Designing an antibody Fv against a Burkholderia SnoaL-like domain-containing protein

Target sequence: MTPQETIDRMEIQDLLTRYCHAVDRHDWHEFERLFAANATLDYTAFGGPAGSRAEIAAYLEHVTSAMRGTQHTISTSLLIVDGDAATARTAGQAMMISAGEAGDDRVCFVGLWYRDLLVRTECGWRIQRRTQERSWMHNAPPVTAS

Starting Fv, with heavy (HC) and light (LC) chains each numbered sequentially: VH: EVQLVESGGGLVQPGGSLRLSCAASGFTFSSLYMSWVRQAPGKGLEWVSVILWNGKIYYADSVKGRFTISRHNSKNTLYLQMNSLRAEDTAVYYCARSDLFQEVWGQGTTVTVSS VL: DIVMTQSPSFLSASVGDRVTITCRASQGIGHNLAWYQQKPGKAPKLLIYANDNLASGVPSRFSGSGSGTEFTLTISSLQPEDFATYYCQQGYYSSPWTFGQGTKLEIK

A model of the two together, with the target as the first chain:
Amino acid sequence: MTPQETIDRMEIQDLLTRYCHAVDRHDWHEFERLFAANATLDYTAFGGPAGSRAEIAAYLEHVTSAMRGTQHTISTSLLIVDGDAATARTAGQAMMISAGEAGDDRVCFVGLWYRDLLVRTECGWRIQRRTQERSWMHNAPPVTAS
Amino acid sequence: EVQLVESGGGLVQPGGSLRLSCAASGFTFSSLYMSWVRQAPGKGLEWVSVILWNGKIYYADSVKGRFTISRHNSKNTLYLQMNSLRAEDTAVYYCARSDLFQEVWGQGTTVTVSS
Amino acid sequence: DIVMTQSPSFLSASVGDRVTITCRASQGIGHNLAWYQQKPGKAPKLLIYANDNLASGVPSRFSGSGSGTEFTLTISSLQPEDFATYYCQQGYYSSPWTFGQGTKLEIK
């Protein structure tokens, strides 16, 4: 592994981590530092939209607006760097927190994978294409009385 | 606890108008879409119109120009204004709402267009 | 408009059978396919969304598979309460939404 590849891997891992913090803080302006201007995001595998970084940011704000909070975590990134391009497959979990009937926290767990194509730009590494893969969900709010 | 209740159906002559309402209650999460879907007697499901979370609106070709979907600013009530009604508009009209976790349908309201 | 074609239109099966229903789209729709169950006199009920995601409260004997233009709903062990008409539907954030013509499932 070259010194440049070591630096690239560290920068990409930091970028993937910063996404989690941006979503949980509703810091949608940060998407400009995470995604390329022409990036495509595909969140359709579990019922979300596909679109631009701005469209996905608006979607995420909309669906989380009634929640008490979220906590995104990532781990187990398989990262491959090839010059000015990289791919990552990253396991993620999100806790989606809402009010329960008694006023306590109801936590819904969402499991997913992010499959990313990344490119080196003049401003650093950016995600050029992101696809969510196979999600699971535990403790989703009930639709009707069970 | 979650509920969609359609109202405003009835008997109307061809060329007439009706306004359907869909009252949403008990939902915690913001909607991704709300839509109208109809079912003629003995027939399958037919989409009529949708309003998305970002305000985009779409209509089926069979109703475009005659029907108007709208919703209250609170986004708790969906409307369907139906003008220039035809016999083929006779159906049960369902309201449907989806959010991140669930999709819910109302019980439907019946529209009969007959002379 | 994207035309959704279901097969078979009519199916007779026994309790315990494995049942499959297919849905074909006239053009590629990615994962944007849902399956609905409707019993007589009732509103449709969502079973599967985004091709293979089980809706909340739906029994695990239901599953979805496929991609692009060809999709399958499977009931692994048919139960008496599974008598219904089944519809596929494409569309989500785009227009138009279209339903398949339906598959009526009856007990043998």

All structures and outcomes here come from computed models of the interface, not from measurements.

1. Q: HC tryptophan 53 to phenylalanine is paired with HC serine 98 to arginine. Trp53 rests against the target's helical Ala58, Tyr59 and His62, while HC Ser98 has no stable contact. Would you estimate that this strengthens, weakens or preserves binding relative to the start, our reference?

A: Strengthens, by this estimate, and both edits enter the reference. Phe53 keeps target Tyr59 and His62, Arg98 finds no steady partner, and HC Ser30 loses its hydrogen bond to target Ser65. The contacts do not explain the gain, and neither edit can be credited alone.

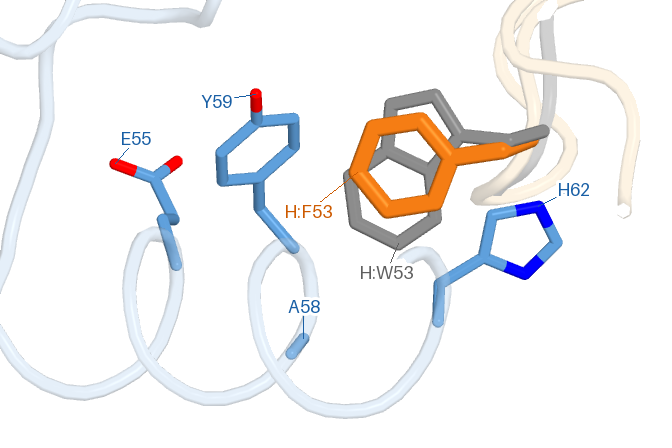
HC tryptophan 53 to phenylalanine, with the old side chain gray, the new one orange, and target Glu55, Ala58, Tyr59 and His62 blue. Only one of the repeated predictions is pictured each time, with dashes for its possible hydrogen bonds; the text goes by what most predictions agree on, which may be fewer bonds.

2. Q: HC serine 30 to glycine comes with LC tyrosine 93 to lysine. Ser30 touches target His62; Tyr93 hydrogen-bonds to the target's Gly47 backbone and lies against Gly48 and Pro49. Would this design bind better or worse than the reference?

A: Far worse, as predicted, so the reference stands. Gly30 only grazes His62 and Lys93 has no lasting contact. LC Tyr92 loses target Gly47 and HC Leu32 loses target Val63, although LC Ala50 gains target Ala45. Lysine may cover the glycine-rich loop less well than a flat ring, but either edit could be responsible.

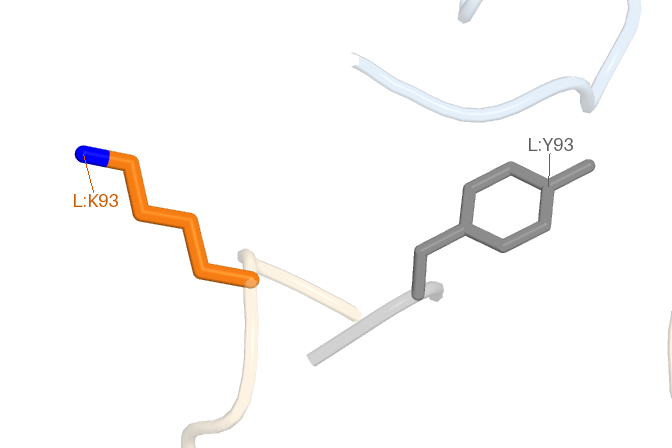
LC tyrosine 93 to lysine, with the old binder overlaid on the new pose and no target residue close enough to draw.

3. Q: Take HC leucine 32 to glutamine and LC serine 56 to arginine. Leu32 contacts target Tyr59 and Val63; Ser56 hydrogen-bonds to the target's Pro141 backbone. Does this design retain, exceed or fall short of the reference's binding?

A: It falls far short in the prediction and is dropped. No reliable binding arrangement emerges, so new contacts cannot be read. A polar amide on a hydrophobic patch, or crowding by arginine, could be the cause.

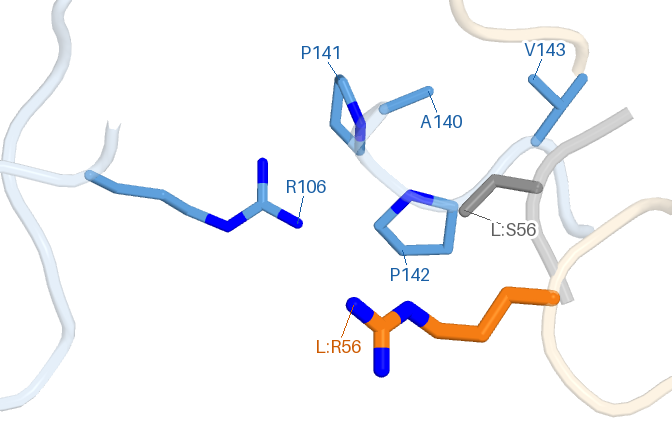
LC serine 56 to arginine, with target Arg106 and Ala140 through Val143.

4. Q: HC Phe101 sits among target Met67, Met96, Cys108, Ala140 and Pro141. How does HC phenylalanine 101 to isoleucine look for binding?

A: Poor; predicted binding deteriorates sharply, and Phe101 stays. Ile101 keeps Ala140 and Pro141 and adds target Met137, but loses Met67, Met96 and Cys108. HC Phe29 also loses target Ser98. Hydrophobicity alone seems insufficient, as this pocket probably needs the ring's reach.

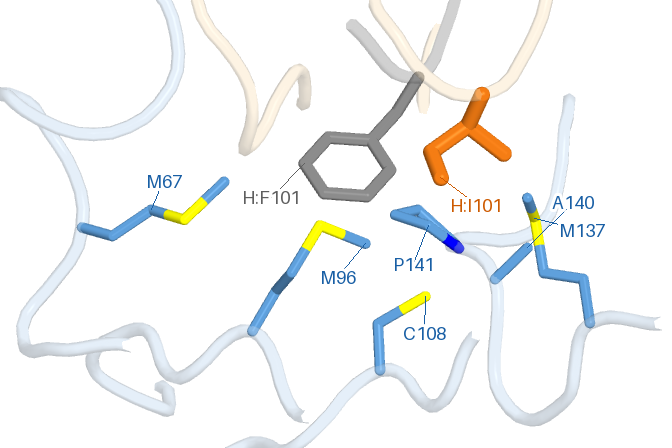
HC phenylalanine 101 to isoleucine, with target Met67, Met96, Cys108, Met137, Ala140 and Pro141.

5. Q: I need a binder at least as good as the reference, whose HC Phe53 leans on target Tyr59 and His62. Does HC phenylalanine 53 to isoleucine clear that bar?

A: No, it is predicted to fall far short, and Phe53 remains. The binder can no longer be placed with confidence. The target's two rings probably favor an aromatic partner, which both tryptophan and phenylalanine provide.

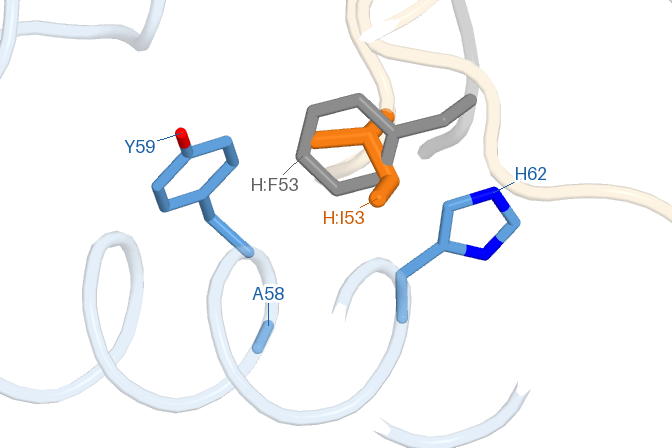
HC phenylalanine 53 to isoleucine, with target Ala58, Tyr59 and His62.

6. Q: HC phenylalanine 101 to glutamate joins LC asparagine 53 to aspartate. Phe101 occupies the pocket around target Met96 and Cys108; Asn53 hydrogen-bonds to the target's Ala45 backbone. Does this design bind less well than the reference?

A: Yes, far less well by prediction, and neither edit is kept. The model finds no trustworthy pose. Burying a charge in a nonpolar pocket is likely costly, and aspartate lacks asparagine's hydrogen-bond donor, but the effects cannot be separated.

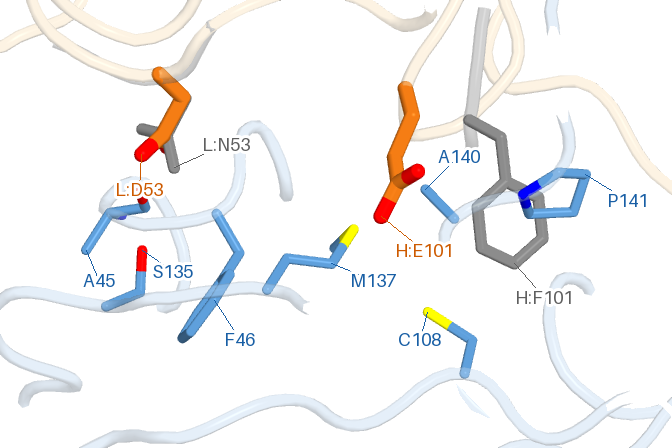
HC phenylalanine 101 to glutamate and LC asparagine 53 to aspartate, overlaid on the earlier pose, with target residues including Ala45, Phe46, Cys108 and Met137.

7. Q: LC His31 only brushes target Thr44. What is your best estimate: does LC histidine 31 to lysine strengthen, weaken or preserve binding?

A: Strengthens, by this estimate, and Lys31 joins the reference. It forms a salt bridge with target Asp42 and a hydrogen bond to Thr44, probably because its long, positively charged side chain reaches further. LC Tyr49 gains contacts with target Ala45, and the LC Leu54 backbone bonds to target Arg134. These gains apparently outweigh HC Leu32, HC Phe101 and LC Asn53 losing, respectively, target Val63, Met67 and the Ala45 hydrogen bond.

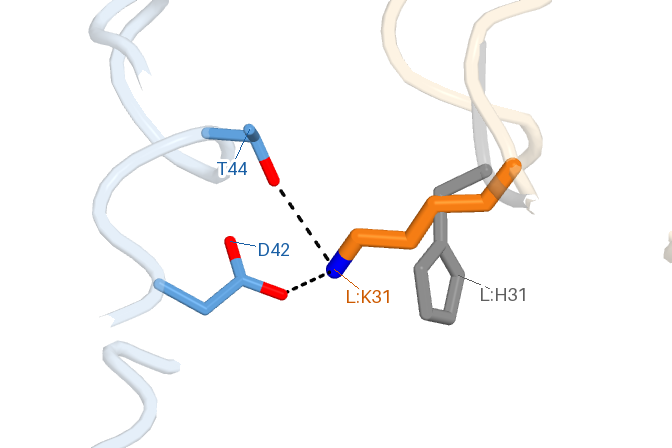
LC histidine 31 to lysine, with the old binder overlaid on the new pose beside target Asp42 and Thr44.

8. Q: Consider HC leucine 32 to tyrosine with LC leucine 54 to alanine. Leu32 touches target Tyr59, and Leu54 bonds through its backbone to target Arg134. Would this bind better or worse than the reference?

A: Far worse, as modelled, so both leucines stay. No dependable complex is found. A backbone bond need not depend on the side chain, which makes tyrosine's bulk against the helix a plausible cause, though it is not tested alone.

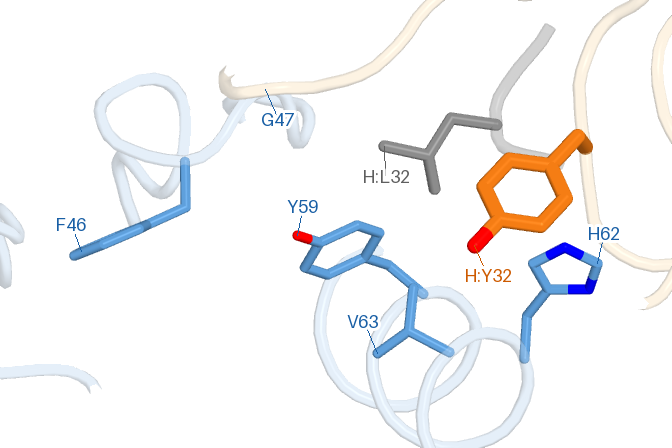
HC leucine 32 to tyrosine, overlaid on the earlier pose, with target Phe46, Gly47, Tyr59, His62 and Val63.

9. Q: HC phenylalanine 53 to arginine accompanies HC phenylalanine 101 to serine. Phe53 meets target Tyr59 and His62; Phe101 now contacts target Met96, Cys108, Val110, Met137 and Pro141. Does this design retain, exceed or fall short of the reference's binding?

A: Its computed binding falls far short, and the reference is unchanged. The binder's placement becomes uncertain. Removing both rings probably strips away important packing, consistent with the isoleucine edits at each position.

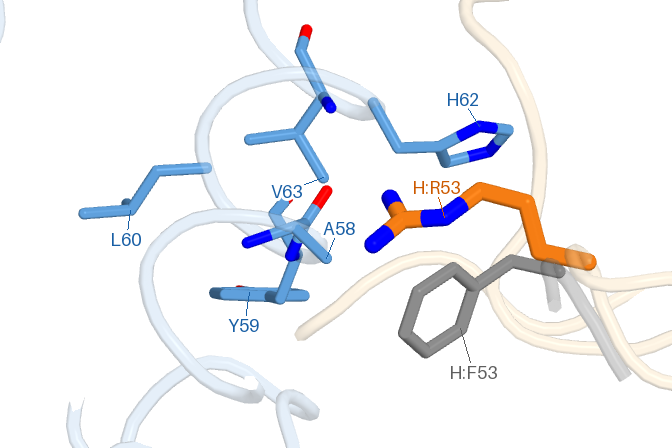
HC phenylalanine 53 to arginine, overlaid on the earlier pose, with target Ala58, Tyr59, Leu60, His62 and Val63.

10. Q: The HC Ser31 backbone bonds to target His62, while LC Tyr93 bonds to target Gly47 and covers Gly47 through Pro49. How do HC serine 31 to valine and LC tyrosine 93 to asparagine look for binding?

A: Poor; expected binding drops steeply, and both edits are discarded. Val31 keeps the backbone bond, but Asn93 merely skims target Gly48, Pro49 and Ala50. LC Lys31 and Tyr92 lose hydrogen bonds to target Thr44 and Gly47, and LC Tyr49 leaves Gly47, though HC Glu1 gains target Ser146. Losses clustered on this loop suggest the missing ring matters, without clearing valine.

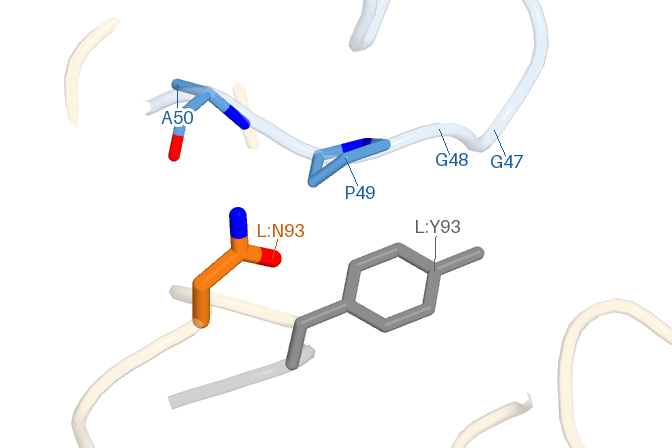
LC tyrosine 93 to asparagine, with target Gly47, Gly48, Pro49 and Ala50.

11. Q: LC Asn53 now rests against target Ala45. If I need binding at least as good as the reference's, does LC asparagine 53 to isoleucine qualify?

A: No, it is predicted to fall short, so Asn53 stays. Ile53 contacts target Arg134 instead, and LC Ser56 gains target Val143. However, LC Lys31 loses its salt bridge and hydrogen bond, and HC Phe29 loses target Met67. The branched, nonpolar side chain may shift the binder away from these partners.

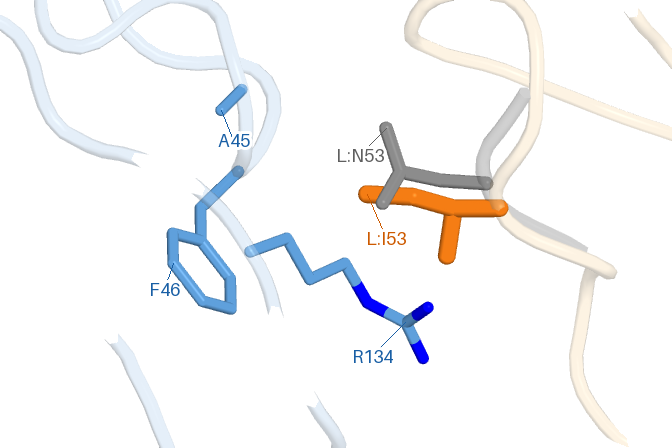
LC asparagine 53 to isoleucine, with the old binder overlaid on the new pose beside target Ala45, Phe46 and Arg134.

12. Q: HC serine 30 to phenylalanine is combined with HC phenylalanine 101 to proline. Ser30 touches target His62 and bonds to its backbone; Phe101 sits in the pocket around target Cys108 and Met137. Does this design bind less well than the reference?

A: Yes, much less well in the model, and it is set aside. No convincing pose results. Proline probably underfills the pocket and constrains the binder's loop, while Phe30 may crowd the target helix.

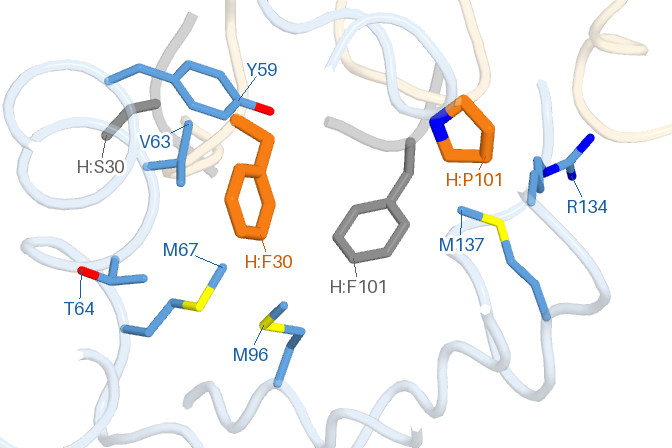
HC serine 30 to phenylalanine and phenylalanine 101 to proline, overlaid on the earlier pose, with target residues including Val63, Met67, Met96 and Met137.

13. Q: Take HC serine 30 to proline and HC leucine 100 to isoleucine. Ser30 engages target His62, while Leu100 only grazes target Phe46, Tyr59, Met67 and Met96. Would you estimate that binding is strengthened, weakened or preserved?

A: Strengthened, by this estimate, and both edits enter the reference. Pro30 sits against target His62 and Val63, and Ile100 against Val63 and Met96. HC Phe101 gives up Met96, and LC Leu54 loses its bond to target Arg134. Closer nonpolar packing around Val63 is a likely reason, though neither edit is isolated.

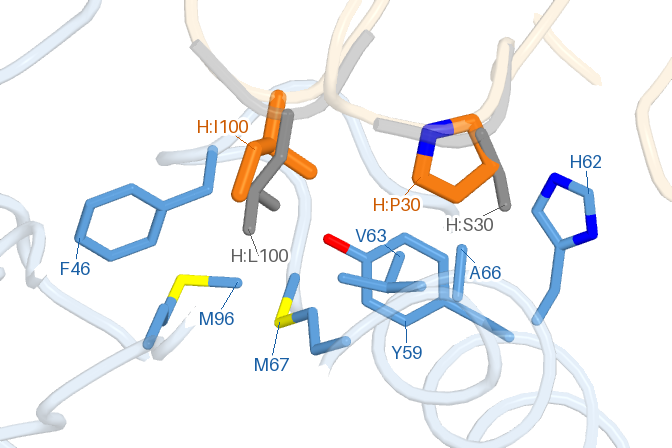
HC leucine 100 to isoleucine and serine 30 to proline, with target residues including Phe46, His62, Val63 and Met96.

14. Q: LC Tyr93 lies over target Gly47, Gly48 and Pro49 and hydrogen-bonds to the Gly47 backbone. Would LC tyrosine 93 to phenylalanine bind better or worse than the reference?

A: Worse, by prediction, so Tyr93 stays. Phe93 keeps Gly48 and Pro49 but loses Gly47. LC Tyr92 loses its contact with target Thr44 and its bond to Gly48, and LC Ser56 its bond to target Arg134. Only the hydroxyl is removed, which suggests that it helps seat the binder on this loop.

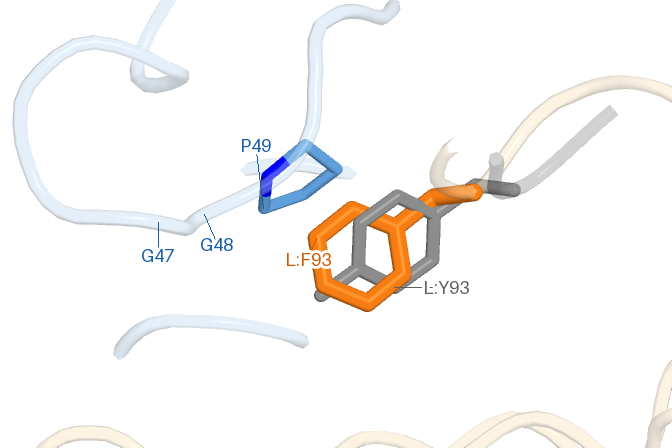
LC tyrosine 93 to phenylalanine, with target Gly47, Gly48 and Pro49.

The best design overall is design 13, carrying HC Pro30, Phe53, Arg98 and Ile100 and LC Lys31. Its interface is confidently modelled, and it is predicted to bind far better than the start.

Final sequence: VH: EVQLVESGGGLVQPGGSLRLSCAASGFTFPSLYMSWVRQAPGKGLEWVSVILFNGKIYYADSVKGRFTISRHNSKNTLYLQMNSLRAEDTAVYYCARRDIFQEVWGQGTTVTVSS VL: DIVMTQSPSFLSASVGDRVTITCRASQGIGKNLAWYQQKPGKAPKLLIYANDNLASGVPSRFSGSGSGTEFTLTISSLQPEDFATYYCQQGYYSSPWTFGQGTKLEIK

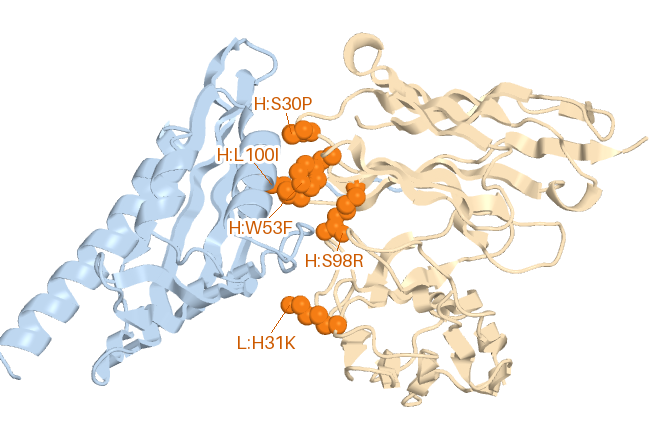
The final complex, with the target pale blue, the binder pale orange and the changed side chains as orange spheres.

On the HC, the predictions favor aromatic rings at two positions: Phe101 among target Cys108, Val110, Met137, Ala140 and Pro141, and Phe53 against target Tyr59 and His62. HC Phe29, Pro30, Leu32 and Ile100 supply nonpolar packing on the target helix and Met96, with Pro30 and Ile100 supported only as a pair.

On the LC, they favor a long, positive side chain at 31 for target Asp42 and Thr44, and asparagine at 53 beside target Ala45. LC Tyr49, Tyr92 and Tyr93 cover the target's Thr44 to Pro49 loop and hydrogen-bond to its backbone.

The predictions argue against non-aromatic residues at HC 53 or 101, isoleucine at LC 53, and losing the ring or hydroxyl of LC Tyr93. Glutamine and tyrosine at HC 32 also look risky, although each appears only alongside another edit.